A tryptophan on a strand offered its broad aromatic face at one side of this site, near a hydrophobic loop and a patch of histidines and glutamates. The target was an IrrE N-terminal-like domain-containing protein from Citricoccus.

The target sequence was: MPERIAAALGIPVLAARLPINLAGVTDGSRIWVDDRLTEVERRCAIAHELVHIDAGHTHHQPPKIETWVRRQAAEWLIPWEALWRHRHVVNLHELADHLEVTHPVLLDRLHHLTDHQKHQLAEGLAP

The 64-residue minibinder began as: MAERRSLYELSDEEFAETTAEFYREYGERFDPLSPADREAYEAMKRLAERRGFDFEELMARREQ

Computed backbone of the complex, before any changes:
Amino acid sequence: MPERIAAALGIPVLAARLPINLAGVTDGSRIWVDDRLTEVERRCAIAHELVHIDAGHTHHQPPKIETWVRRQAAEWLIPWEALWRHRHVVNLHELADHLEVTHPVLLDRLHHLTDHQKHQLAEGLAP
Amino acid sequence: MAERRSLYELSDEEFAETTAEFYREYGERFDPLSPADREAYEAMKRLAERRGFDFEELMARREQ
Repeated sequence: MPERIAAALGIPVLAARLPINLAGVTDGSRIWVDDRLTEVERRCAIAHELVHIDAGHTHHQPPKIETWVRRQAAEWLIPWEALWRHRHVVNLHELADHLEVTHPVLLDRLHHLTDHQKHQLAEGLAP
Repeated sequence: MAERRSLYELSDEEFAETTAEFYREYGERFDPLSPADREAYEAMKRLAERRGFDFEELMARREQ
């Protein structure tokens, strides 16, 4: 889905050998992702860079803004309905696999749930 | 912990170290670069300049 959105926006996504500590890079017009990424990692990296582009970022952002970017990407990649559908999956690594996201993206999603959403998920687990 | 990040997430020090290592790896490992690798290299060079670094400063850091 993120790759299709990039294509629809005319934003090229290129696989390239990046430094090992980077998943993705954007200059505002193109996205490069590390060529060693799994398909799931690539999906998450593209989404993250697209949030930067959509927000008009062209350089380094303060930590608060990067936290906001991660939240936006996680909420886009993991809609509430998907989280609800898999609410019975207890192991978070297995849940991330079902949701087709990396473990850190799942943690970002869970970290930003409202108290109401947390209560809904807890009640949904009751038999 | 060993989380792979976006370039925009890096502090100035992390950015300088990452880009210096990137340039070192490309200078030592690749004689032929794919078009995508060359474009990534050039993009990171432009982004470093946009952030206020120059190429010689980054190369000096890689000597550490």

Its N-terminal loop ran along target residues I20 to T26, its first helix met target P19, and its second covered that tryptophan, W32. All structures and binding effects were predictions from computer-built interfaces, with nothing measured. Each step swapped binder residues in the reference, the best design so far.

We began with Y26→Q and R50→K. The tyrosine had rested against target R17 and hydrogen-bonded to its backbone, while the arginine bonded to the backbone of target T58. The pair was computed to be strongly unfavorable. No reliable pose emerged, so new contacts were unknown, but losing the aromatic ring may have mattered.

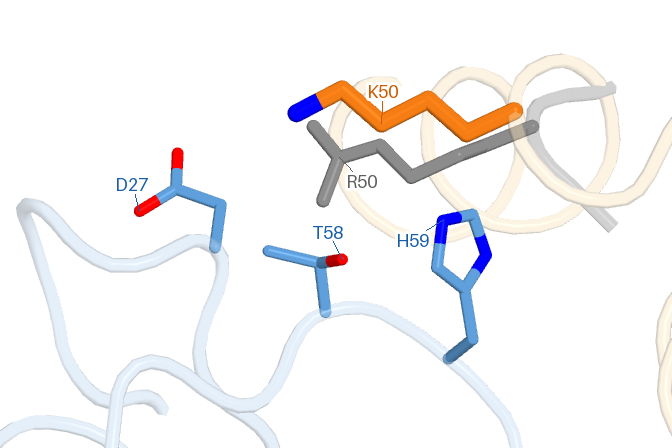
R50→K is shown with the old side chain gray, the new one orange, and target D27, T58 and H59 blue. Only one of the repeated predictions is pictured each time, with dashes for its possible hydrogen bonds; the description keeps to bonds found in a majority of the models.

Step two combined Y26→R and D37→E, in the first and second helices, where both original residues bonded to the backbone of target R17. It greatly underperformed in silico. Its placement was uncertain, though an arginine facing R17 could have brought repulsion.

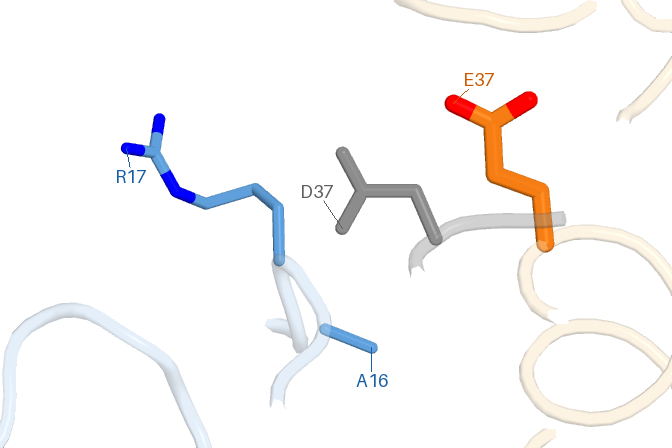
D37→E is shown beside target A16 and R17.

Next came E9→R and R50→V. In the binder's loop, E9 had formed a salt bridge with target R70 while lying against target E66; R50 had reached target T58. The swaps were predicted to diminish binding sharply. No new contacts could be trusted, but the reversed charge plausibly conflicted with R70.

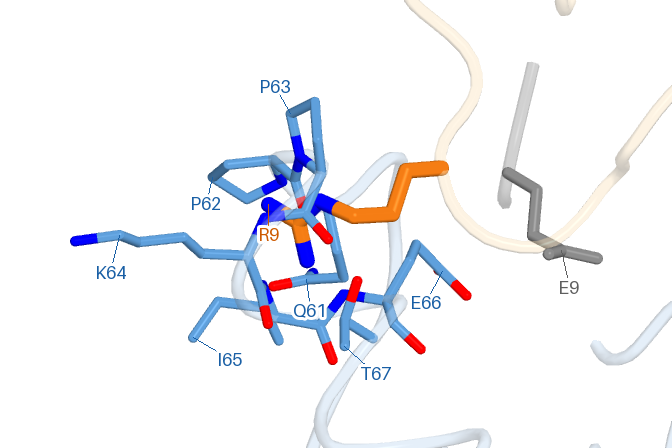
E9→R is overlaid on the reference pose, near target Q61 through T67.

Step four brought E9→L, A43→L and L47→A, at residues that had touched target R70, W32 and D27, respectively. The result was computed to be highly unfavorable, with no dependable pose. Leucine perhaps suited the charged surroundings of position 9 poorly, or crowded W32 from position 43.

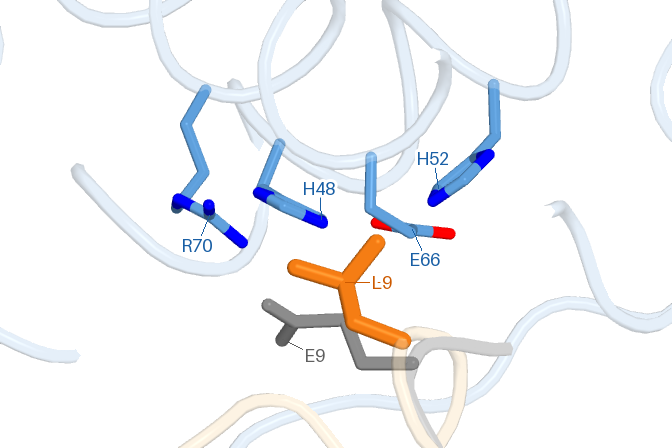
E9→L is overlaid on the reference pose, with target H48, H52, E66 and R70.

Step five joined Y26→R, D37→E and R50→F, replacing side chains that bonded to the target backbone at R17 and T58. It underperformed in silico by a wide margin. The geometry stayed unresolved, although phenylalanine could not have supplied arginine's hydrogen bond.

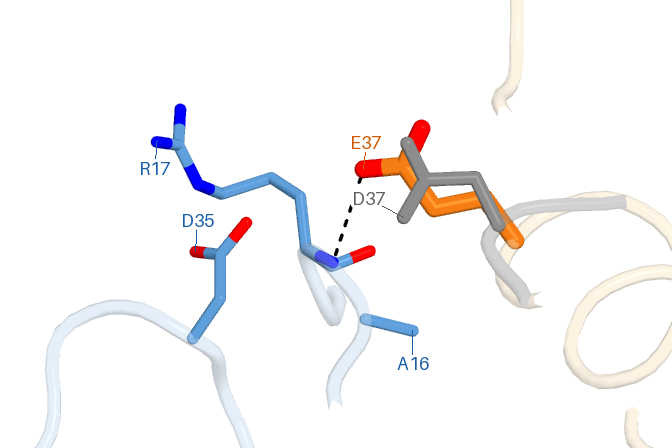
D37→E appears with target A16, R17 and D35.

In step six, E9→D shortened the partner of target R70, and T18→D replaced a first-helix threonine that had nestled against target P19 and L22 and hydrogen-bonded to N21. This was predicted to diminish binding greatly. The model found no convincing arrangement; a charge pressed against that hydrophobic loop was one possible cause.

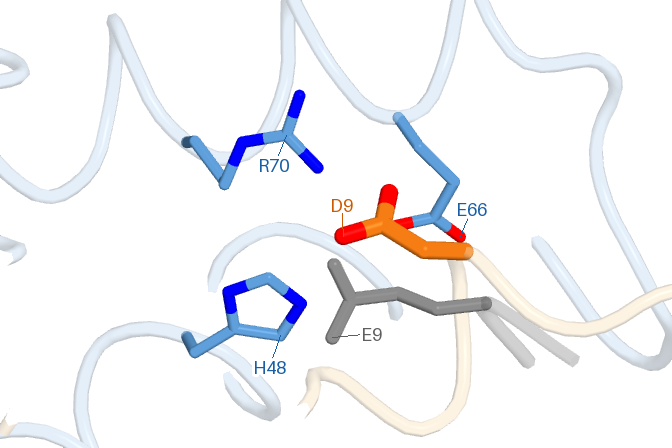
E9→D is laid onto the reference pose beside target H48, E66 and R70.

Then came R5→I, E9→H and R51→M. The backbone of R5 had paired with target N21 and A23, E9 had bridged to target R70, and R51 had leaned on target H60. The set was computed to be very unfavorable and could not be placed reliably. Stripping charged groups from a largely polar interface may have contributed.

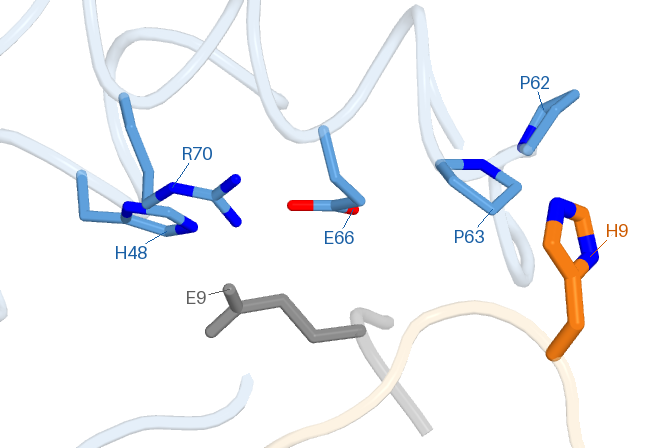
E9→H is superimposed on the reference pose near target H48, E66 and R70.

Step eight made the loop swaps R4→Q, L7→I and E9→K. R4 had bonded to the target backbone at I20 and L22 and bridged to D34, L7 had lain against target L22 and V25, and E9 had paired with R70. The variant heavily underperformed in silico. Its contacts were uncertain, but losing the positive charge at position 4 or adding a β-branch at 7 might have unsettled the loop.

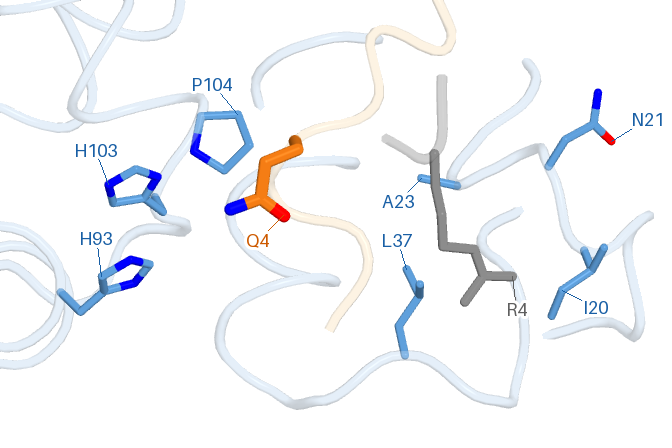
R4→Q is overlaid on the reference pose near target I20, N21, A23 and L37.

Step nine paired R4→I with A40→W. The arginine had held target I20, L22 and D34, and the second-helix alanine had touched target W32. These swaps were predicted to diminish binding severely, and left no credible pose. Isoleucine lacked arginine's hydrogen-bond donors, and tryptophan may have been too bulky opposite W32.

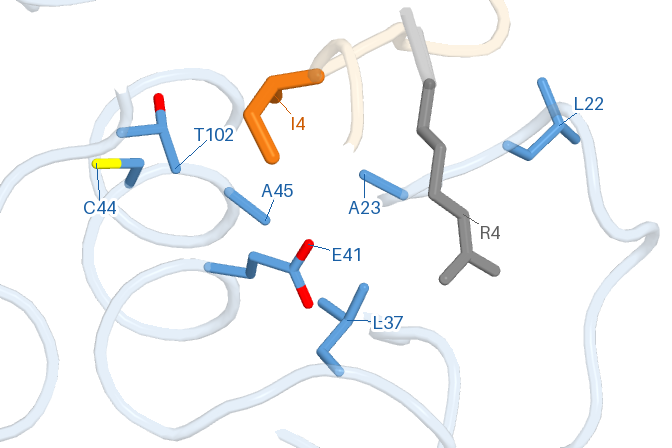
R4→I is laid onto the reference pose near target L22, A23 and L37.

Step ten introduced E3→Q, Y26→V and A40→D. E3 had only grazed target N21 and P104, whereas Y26 had engaged target R17 and A40 had faced W32. The combination was computed to be strongly unfavorable. No clear interface emerged, though a carboxylate against an indole ring seemed a poor match.

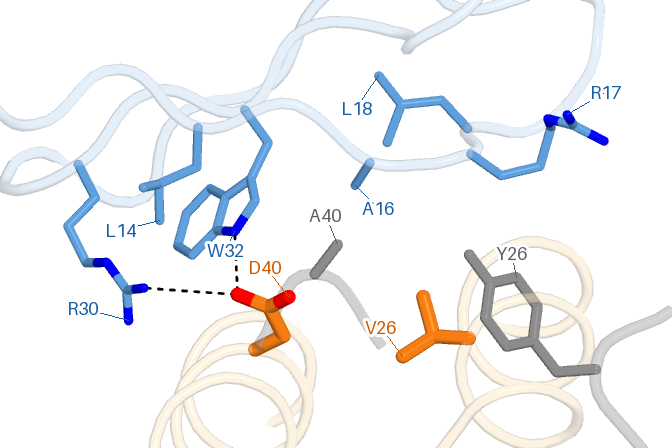
A40→D and Y26→V are shown with target L14, R17, R30 and W32.

The swaps in step eleven were E3→V, at that lightly engaged loop position, and L47→Q and R51→L, where the second helix had rested on target D27 and H60. The design greatly underperformed in silico. Its pose was doubtful, and the original contacts did not explain so large a loss.

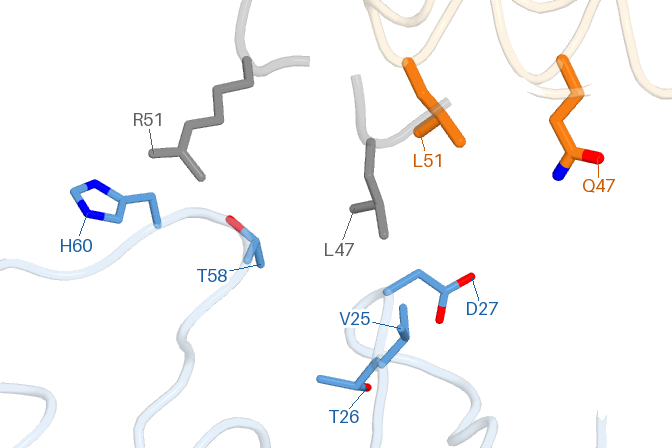
L47→Q and R51→L are overlaid on the reference pose, with target D27, T58 and H60.

Step twelve coupled E9→L, at the partner of target R70, with F30→Y, at a loop residue that had just brushed target R17. It was predicted to diminish binding substantially. With no trustworthy pose, I could only suspect the hydrophobic leucine among charged neighbors.

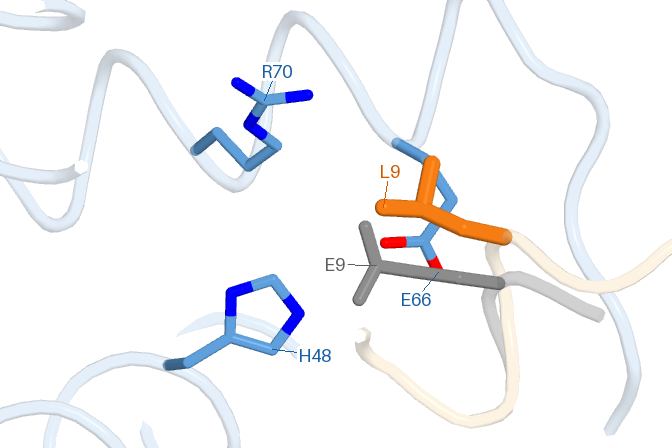
E9→L appears beside target H48, E66 and R70.

Step thirteen made R5→K, E9→R and A40→K, where the old residues had met the target's N21 and A23 backbone, R70 and W32, respectively. This was computed to be highly unfavorable. The placement was unreliable, but added positive charge near target R70, or near R30 beside W32, could have been costly.

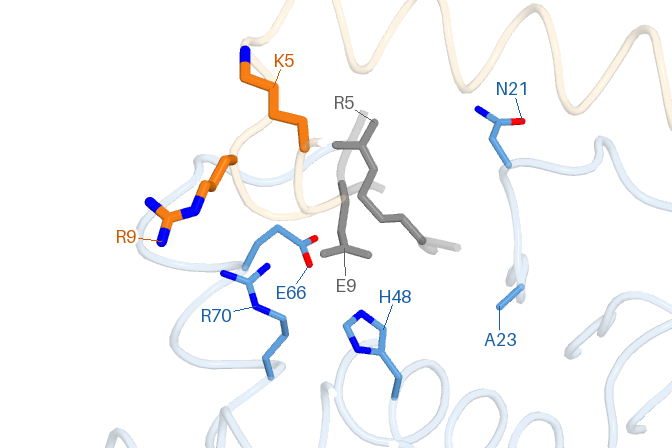
E9→R and R5→K are laid onto the reference pose, with target N21, A23, E66 and R70.

In step fourteen came R4→M, L7→Q and A40→K. R4 had bridged to target D34, L7 had covered target L22 and V25, and A40 had sat on W32. The variant underperformed severely in silico and yielded no firm contacts. It may have suffered from losing polarity at position 4 while gaining it at hydrophobic sites.

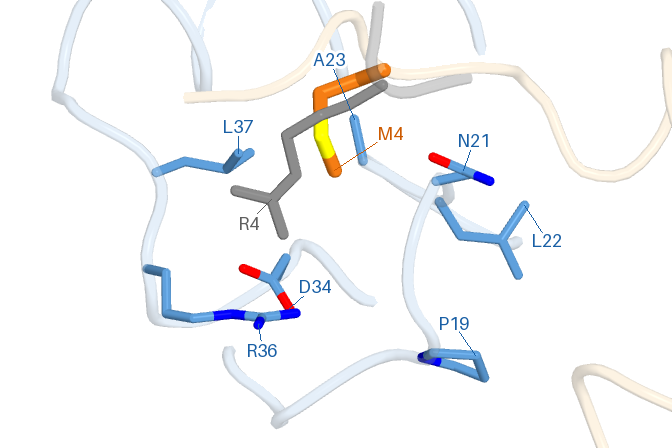
R4→M is shown near target L22, A23, D34, R36 and L37.

Step fifteen combined R4→D, Y26→Q and A43→T, changing partners of target D34, R17 and W32, respectively. It was predicted to diminish binding sharply. The binder's position remained uncertain, though aspartate could have turned attraction to D34 into repulsion.

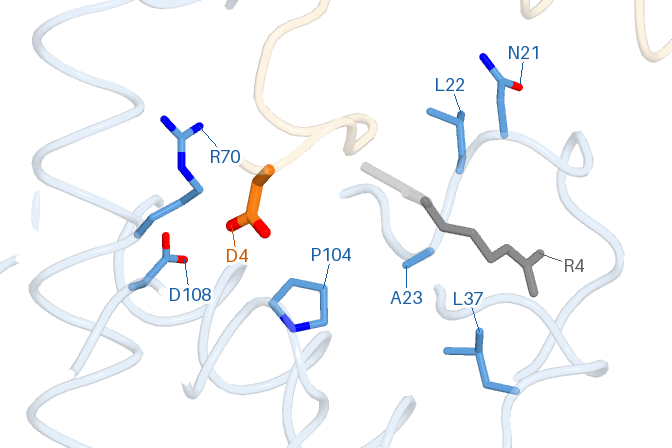
R4→D is superimposed on the reference pose near target N21, L22, A23 and L37.

Step sixteen made S6→N and E9→N. The serine had touched target H48 and hydrogen-bonded to E49, and the glutamate had paired with target R70. The swaps were computed to be very unfavorable, again without a dependable pose. Position 6 perhaps lacked room, or position 9 needed its charge. The starting design was still the reference.

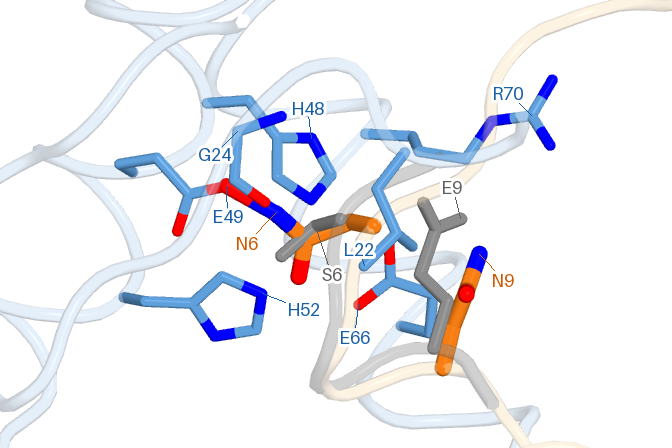
S6→N and E9→N appear with target H48, E49, H52, E66 and R70.

Step seventeen brought Y8→S and D37→E. The loop tyrosine had lain among target T26, H52 and H57 through H60, bonding to the backbone of T26 and T58, while D37 had bonded to the backbone of target R17. This pair outperformed the reference in silico, and both swaps were carried forward.

S8 now hydrogen-bonded to target H52 and E66, and through its backbone to H60. E37 rested on target A16, without the R17 bond and still near the like charge of D35. Binder A36 gained contact with target L14 and a backbone hydrogen bond to W32, while binder F22 lost target L18 and binder M44 lost target P19. A small hydroxyl may have suited the histidine patch and let the binder settle differently, but neither swap was tested alone. Since D37→E was tolerated here, its companions became the likelier culprits in steps two and five.

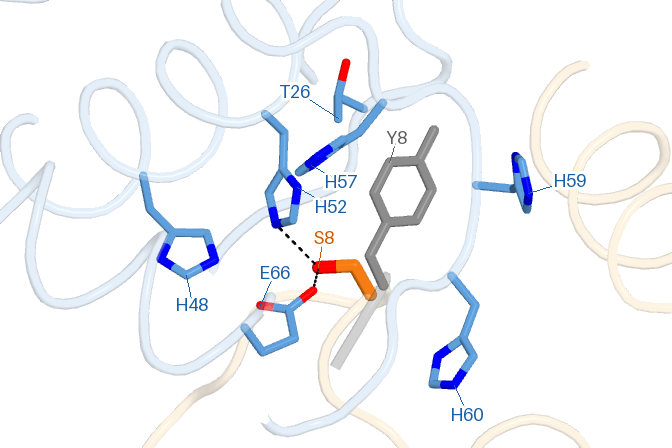
Y8→S is shown among target T26, H52, H57, H60 and E66.

Step eighteen added R4→K, E9→D and A40→L. In the new reference, R4 had bonded to the backbone of target L22 and bridged to D34, E9 had touched target H48 and E66 and bridged to R70, and A40 had faced W32. The set was predicted to boost binding greatly, and became the reference.

K4 bonded to the backbone of target I20 and lay along N21, L22, A23 and L37, giving up the D34 bridge. D9 hydrogen-bonded to target H48 and H52, and L40 rested on W32. Binder E3 took over the bridge to target R70, binder R5 gained one to target E66, and binder E37 reached the R17 backbone. Meanwhile, binder S8 lost its bonds to H52 and E66, and binder E39 left W32. The shorter acid may have fitted the histidines better, and leucine may have covered the indole more fully, though the credit could not be divided. In hindsight, T18→D looked the more suspect swap in step six.

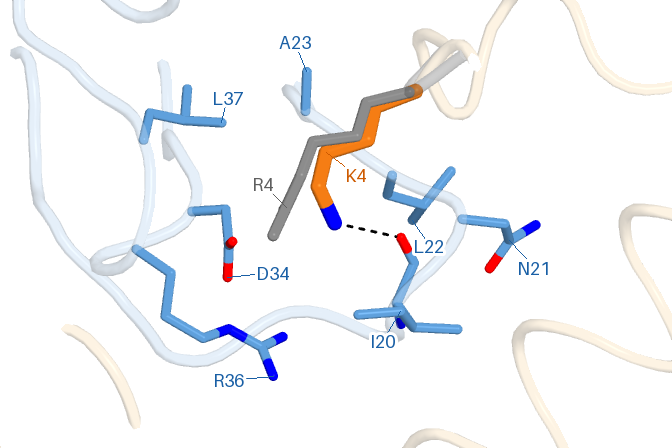
R4→K is shown with target I20, N21, L22, A23, D34, R36 and L37.

That design, carrying R4→K, Y8→S, E9→D, D37→E and A40→L, was the best overall and far outperformed the start in silico.

Its sequence was: MAEKRSLSDLSDEEFAETTAEFYREYGERFDPLSPAERELYEAMKRLAERRGFDFEELMARREQ

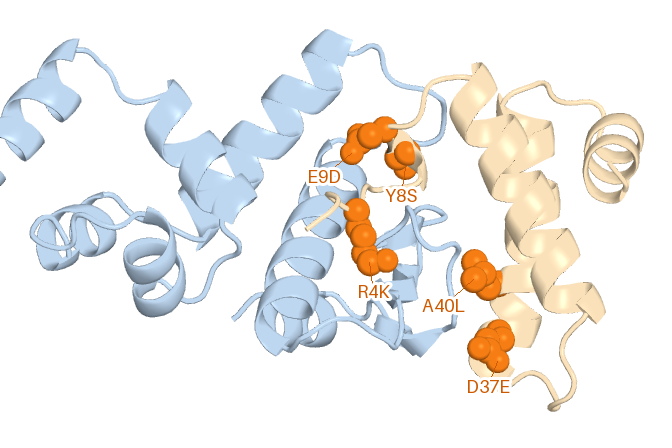
The final complex shows the target in pale blue, the binder in pale orange, and the changed side chains as orange spheres.

So what did this target want? The predictions favored a binder loop whose backbone paired with target N21, A23 and G24, with a positive side chain at position 4 and leucine at 7. Toward the target's histidines and glutamates, they favored small polar residues: serines at 6 and 8, and an acid at 9, aspartate in the best design. Binder E3 and R5 supplied complementary charges for target R70 and E66. On the helices, the favored design kept T18 against target P19 and L22, Y26 and E37 at the backbone of target R17, and nonpolar L40 and A43 over target W32.

The predictions disfavored designs that removed the positive charge at 4 or the acid at 9, replaced the tyrosine at 26 or the arginines at 50 and 51, put an acid at 18, or set a charge or tryptophan at 40. Because every swap came with others, these were preferences among combinations, and only leads about single residues.